Engineer: What surface of the target does the binder cover?

Analyst: One face of a helix, plus nearby strand and loop residues, on a DUF1330 domain-containing protein from Pelistega ratti. Every effect on binding here comes from computation on modelled structures, not from experiment.

Engineer: The target is: MAAYIVMHIEVSNPAQYEQYKVLSSLAMKAHDAKILVRGGEEIVLEGESLKRTVIMEFPSVKAAQSFYHSSQYRRARNVREGAAKVDMCIIQGI

The starting nanobody, numbered sequentially rather than by an antibody scheme, is: QVQLVESGGGLVQAGGSLRLSCAASGFTVSSYITYWYRQAPGKEREWVAAISSGYGVTRYADSVKGRFTISRDNAKNTVYLQMNSLKPEDTAVYYCNVETDNPTGEYRDYWGQGTQVTVSA

Structure prediction before any mutation:
Amino acid sequence: MAAYIVMHIEVSNPAQYEQYKVLSSLAMKAHDAKILVRGGEEIVLEGESLKRTVIMEFPSVKAAQSFYHSSQYRRARNVREGAAKVDMCIIQGI
Amino acid sequence: QVQLVESGGGLVQAGGSLRLSCAASGFTVSSYITYWYRQAPGKEREWVAAISSGYGVTRYADSVKGRFTISRDNAKNTVYLQMNSLKPEDTAVYYCNVETDNPTGEYRDYWGQGTQVTVSA
């Protein structure tokens, strides 16, 4: 069953966040992540804006965890530090 | 229609230099993150260099740091890879790749056709 990484990001330092986007793209390609949403237009129906949303599909929760803890993505996460407020999770699909 | 055309490849002696160009049409290249990748025969494609959108921040793979320089000329809508101190292990097809966010709900990245670089001993 597929699993998803869902991220909501509020960017505070755009130049630094761009460096994260470079490194995270390299990590996504190395792990064959299927990108479903990457900063797509948001139409708010209820509540507040979630700012920037990224959604990635993986073949399993284990594959999503492997991506998150990989050396490639860890490097990206380090560069992101202080540039954005991030809420990020893995969700089991059906 | 979006198009990327690489050029500037060729045969060069070890220690020599080449400048690759990635000319973009159908979009403004400075609105995208631009990457250079390379693929040697029998090997996996590997990342070489990147230049960010707008701000122009550059990053390099360890294997080329200090020898290669990525740059962008917005007036010519072109990204360059200056390759100095070339080694036989730099022999590969070099590809440019651009990525951007998908504001209309579709993620896309675009690849050029590649340009061959051959470094003789």

What is the expected affinity change for G54S?

Analyst: An increase. Gly54, in the binder's CDR2, has no steady target contact, whereas serine's backbone hydrogen-bonds to the target's helical Glu18. The binder's Ser52 and Tyr55 also gain bonds to that glutamate, apparently outweighing a lost bond from its Arg59 to the target's Gln19. This becomes the working design.

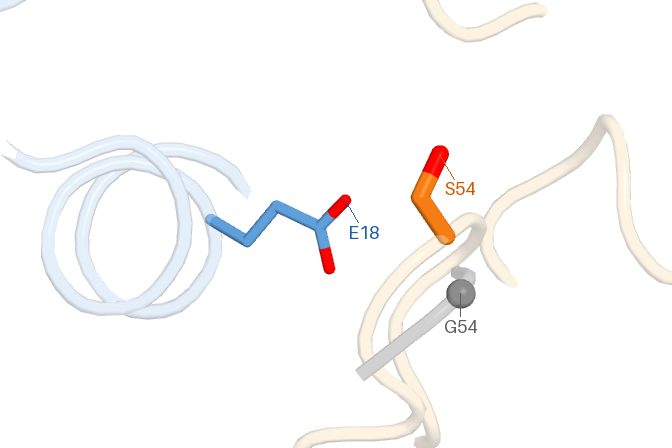
G54S beside the target's Glu18, with old side chains gray, new ones orange and target residues blue. These views use one predicted model apiece and draw its polar contacts as dashes; the text counts only contacts that most of the models share.

Engineer: Does D101V retain, exceed or fall short of the working design's predicted binding?

Analyst: It falls far short. Asp101, in CDR3, forms a salt bridge with the target's Lys21, which valine cannot do. The variant has no reliable modelled placement, so its contacts are unknown.

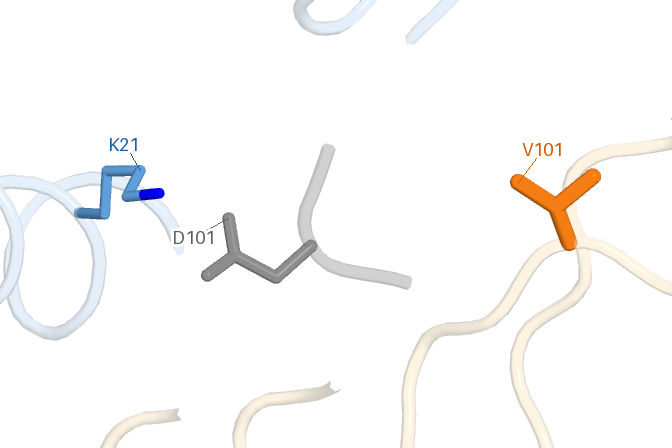
D101V laid onto the earlier design's pose, with the target's Lys21.

Engineer: Does R59K with D109N weaken or strengthen the modelled association?

Analyst: Neither, so the pair is left behind. In CDR2, Arg59 rests against the target's Leu23; lysine keeps that contact, adds Val22 and hydrogen-bonds to Gln19. In CDR3, asparagine gives up Asp109's salt bridge to the target's Lys29. A gain may offset a loss.

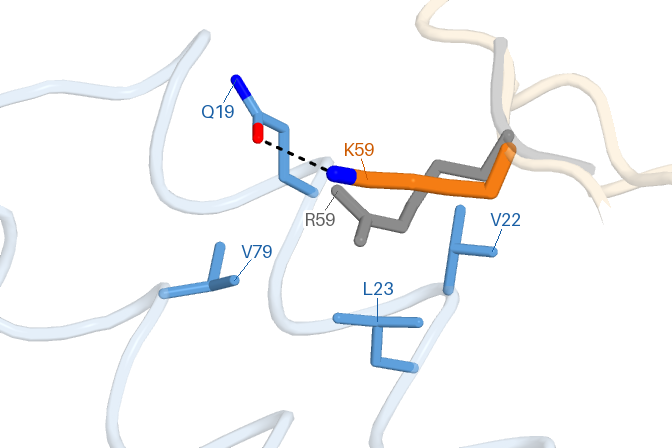
R59K with the target's Gln19, Val22, Leu23 and Val79.

Engineer: What is I33D expected to do to affinity?

Analyst: Raise it, and the edit is kept. Ile33, in CDR1, lies against the target's Lys21, while aspartate only grazes Lys21, Val22 and Arg38. The binder's Tyr35 gains packing on the target's Val22 and Ser25, and its Glu99 on Arg38. A small acid may suit these basic surroundings and let its neighbours settle closer.

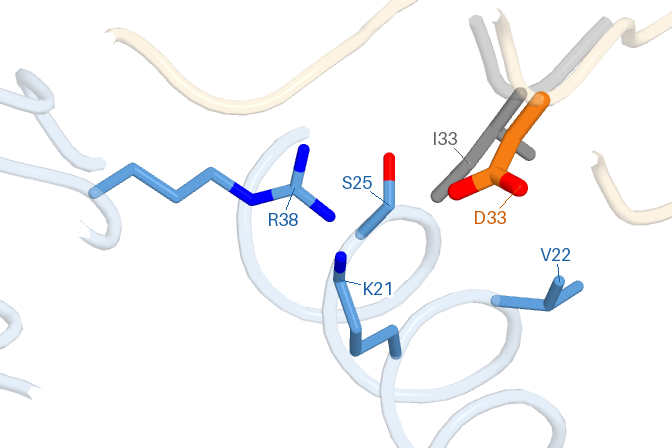
I33D with the target's Lys21, Val22, Ser25 and Arg38.

Engineer: How does Y55F with D109Q compare with the working design?

Analyst: Its predicted binding falls short. Phenylalanine in CDR2 preserves Tyr55's packing on the target's Pro14, Ala15 and Glu18, and its backbone bond to Glu18. Glutamine loses Asp109's salt bridge to the target's Lys29. That loss is the likelier cause, though neither edit is tested alone.

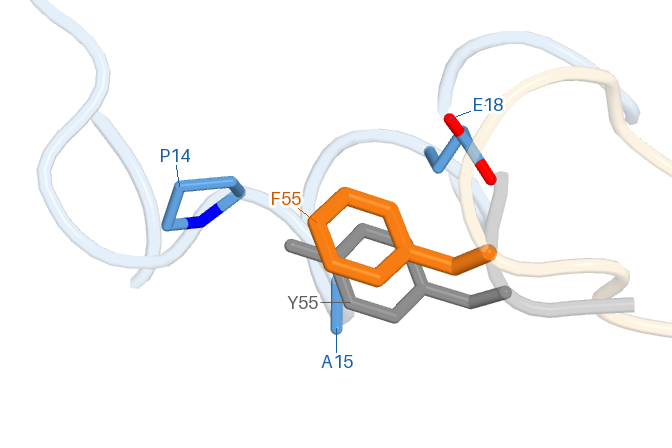
Y55F with the target's Pro14, Ala15 and Glu18.

Engineer: Does G56D loosen or tighten the association?

Analyst: Neither, in the prediction, and it is not adopted. Gly56, in CDR2, brushes the target's Glu18; aspartate finds no stable partner. The binder's Ser52, Ser54 and Tyr55 lose hydrogen bonds to Glu18, while its Val57 gains packing there. The contacts do not readily explain the even result.

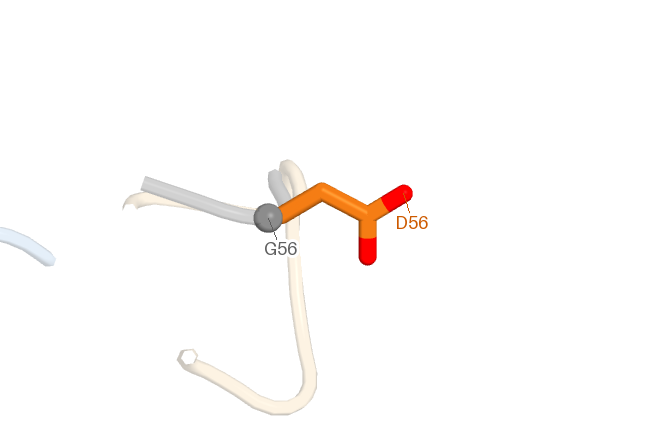
G56D, with no target residue close enough to draw.

Engineer: What affinity change is expected from S54A with D109S?

Analyst: A decrease. Alanine keeps Ser54's backbone bond to the target's Glu18 but lacks the hydroxyl that makes a second bond. Serine at 109 loses the salt bridge to the target's Lys29. Either loss could be responsible.

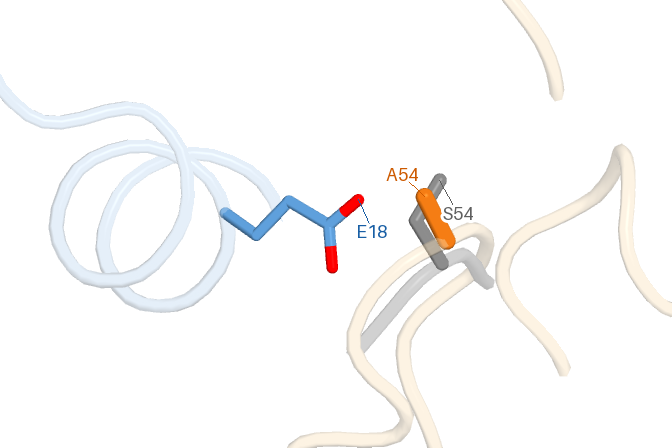
S54A with the target's Glu18.

Engineer: Does N102S with E106G match, exceed or trail the working design?

Analyst: It far exceeds it in predicted binding, and both CDR3 edits carry forward. Asn102 hydrogen-bonds to the backbone of the target's Arg38, whereas serine just skims the loop residues Gly39 and Gly40. Position 106 has no steady contact before or after. The binder's Asp33 gains packing on the target's Val22, but contacts hardly explain so large a gain. CDR3 may sit more comfortably, and neither edit can be credited alone.

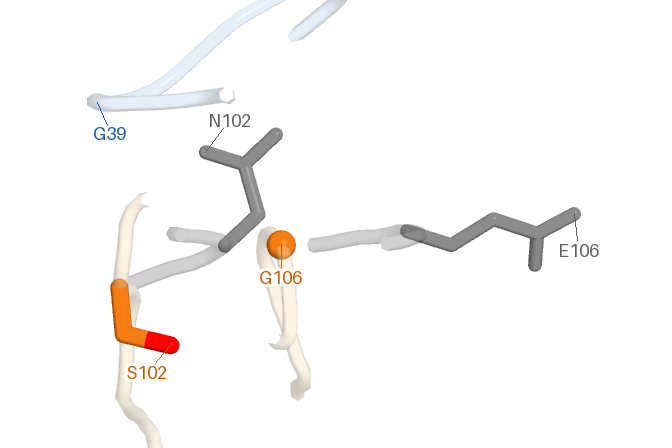
N102S and E106G, with the old binder laid onto the new pose and the target's Gly39.

Engineer: Does Y35R with S53A weaken or strengthen binding?

Analyst: It is predicted to weaken it greatly. Tyr35, in CDR1, covers the target's Val22 and Leu26, and Ser53, in CDR2, hydrogen-bonds to Glu18. The variant cannot be placed with confidence. Putting charge on a hydrophobic patch and removing a hydroxyl could each hurt.

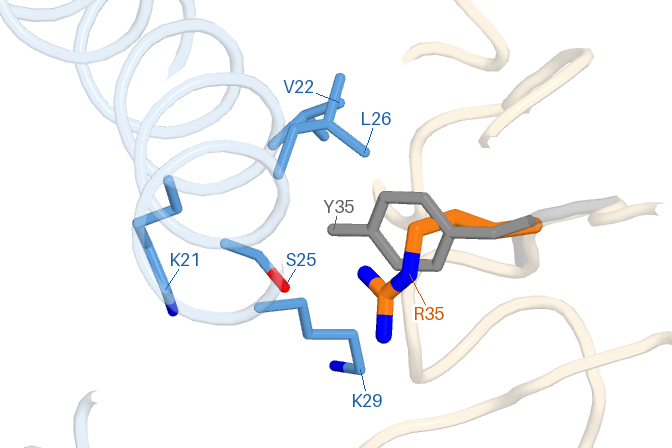
Y35R laid onto the earlier design's pose, with the target's Lys21, Val22, Ser25, Leu26 and Lys29.

Engineer: What is the expected affinity change for S102R?

Analyst: A large decrease. Serine's light touch on the target's Gly39 and Gly40 disappears, and arginine makes no lasting contact. The binder's Asp33 and Glu99 also lose packing on the target's Val22 and Arg38, respectively. A long, positive side chain probably fits poorly near this basic region.

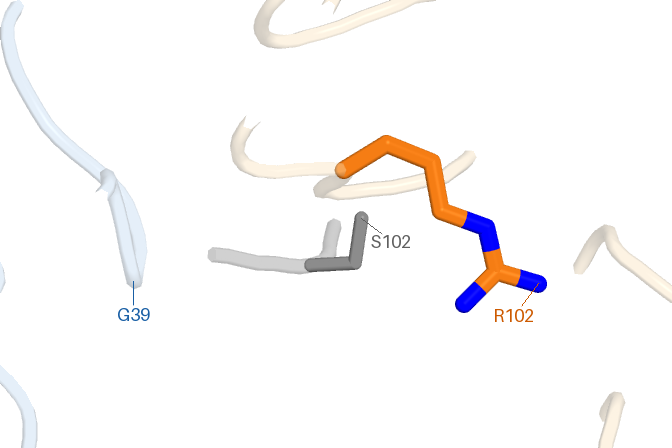
S102R with the target's Gly39.

Engineer: Does G56W retain, exceed or fall short of the working design's binding?

Analyst: It falls far short in the prediction. Tryptophan loses glycine's faint contact with the target's Glu18, and the binder's Ser52 and Ser53 lose their hydrogen bonds to it. Since aspartate is tolerated here, bulk may be what disturbs CDR2.

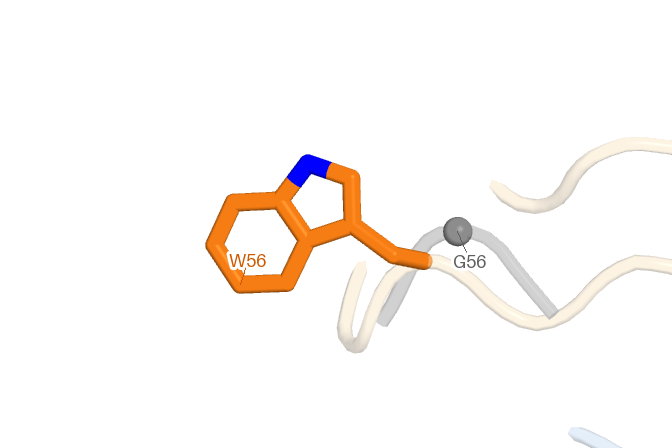
G56W, with no target residue near enough to show.

Engineer: Does R59T strengthen or weaken the modelled association?

Analyst: It weakens it sharply. In the working design, Arg59 hydrogen-bonds to the target's Gln19 and leans on Leu23. Threonine scarcely reaches either, which suggests that length matters.

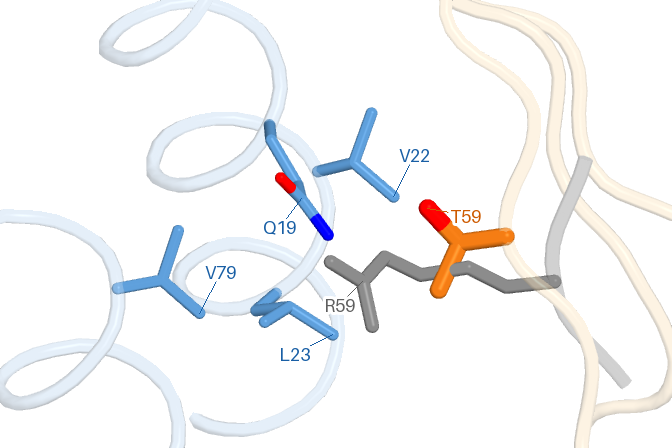
R59T with the target's Gln19, Val22, Leu23 and Val79.

Engineer: What affinity change is expected for D109E?

Analyst: None to speak of, so aspartate stays. Glutamate preserves the salt bridge to the target's Lys29, suggesting that either acid can reach this flexible lysine.

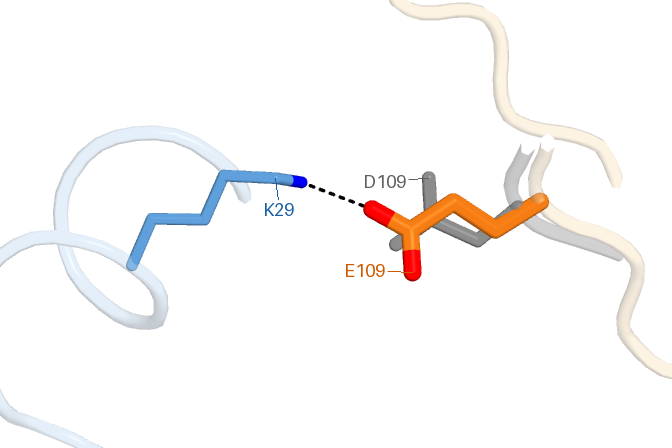
D109E with the target's Lys29.

Engineer: Where does D33F with Y35L stand against the working design?

Analyst: Far below it in predicted binding. Asp33 touches the target's Val22 and sits near the like-charged Glu18; phenylalanine packs against both and Lys21. Leucine, however, loses Tyr35's contact with the target's Val22 and only grazes Leu26. The binder's Ser53 also loses its bond to Glu18. The added packing seems not to compensate, but the edits cannot be separated.

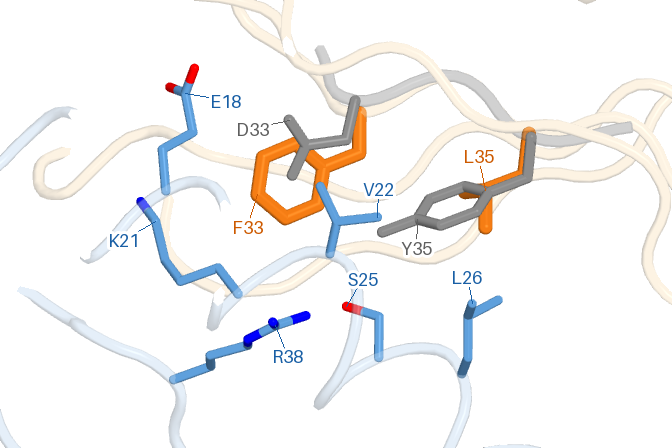
D33F and Y35L with the target's Glu18, Lys21, Val22, Ser25, Leu26 and Arg38.

Engineer: Does R59I weaken or strengthen the association?

Analyst: It weakens the computed association greatly. Isoleucine packs against the target's Gln19, Val22 and Leu23 but cannot make arginine's hydrogen bond to Gln19. Taken with lysine and threonine, this suggests the position prefers a long side chain with a positive, hydrogen-bonding tip.

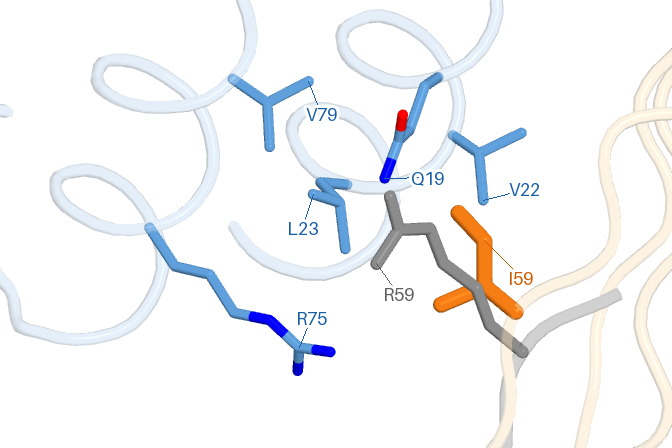
R59I with the target's Gln19, Val22, Leu23, Arg75 and Val79.

Engineer: What is D101T expected to do to affinity?

Analyst: Lower it greatly. Asp101 now forms salt bridges with the target's Lys21, Arg38 and Arg52, while threonine holds no steady contact. As with valine, losing the negative charge is the likely cause.

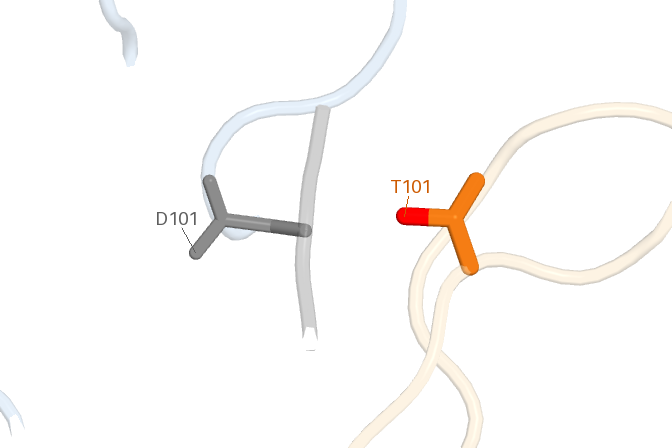
D101T, with the old binder laid onto the new pose and no target residue close enough to draw.

Engineer: Which candidate is best overall?

Analyst: The one carrying I33D, G54S, N102S and E106G. It has a confidently modelled interface and far better predicted binding than the start.

Its sequence is: QVQLVESGGGLVQAGGSLRLSCAASGFTVSSYDTYWYRQAPGKEREWVAAISSSYGVTRYADSVKGRFTISRDNAKNTVYLQMNSLKPEDTAVYYCNVETDSPTGGYRDYWGQGTQVTVSA

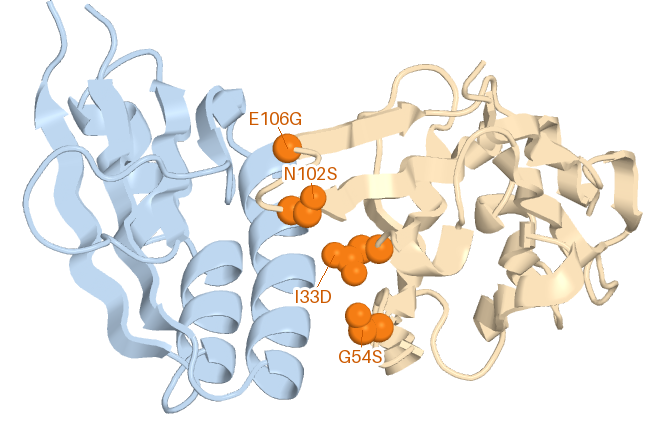
The final complex, with the target pale blue, the binder pale orange and side chains that differ from the start as orange spheres.

Engineer: What does this target want from a binder?

Analyst: The predictions favor acids facing its basic residues: the binder's Asp101 against Lys21, Arg38 and Arg52, its Glu99 against Lys29 and Arg38, and either acid at 109 against Lys29. They favor hydrogen-bond donors around the target's Glu18, supplied by binder serines 52 to 54 and the Tyr55 backbone. The binder's aromatic Tyr35 and framework Trp47 cover the target's Leu26, with Tyr35 also on Val22, and a long basic residue at 59 reaches the target's Gln19 and Leu23. Aspartate is preferred to isoleucine at binder position 33, and Ser102 with Gly106 is favored as a pair.

The predictions argue against removing the charge at binder position 101, short branched residues at 59, tryptophan at 56 and arginine at 102. Replacing Tyr35 also looks risky, although that evidence comes only from paired edits.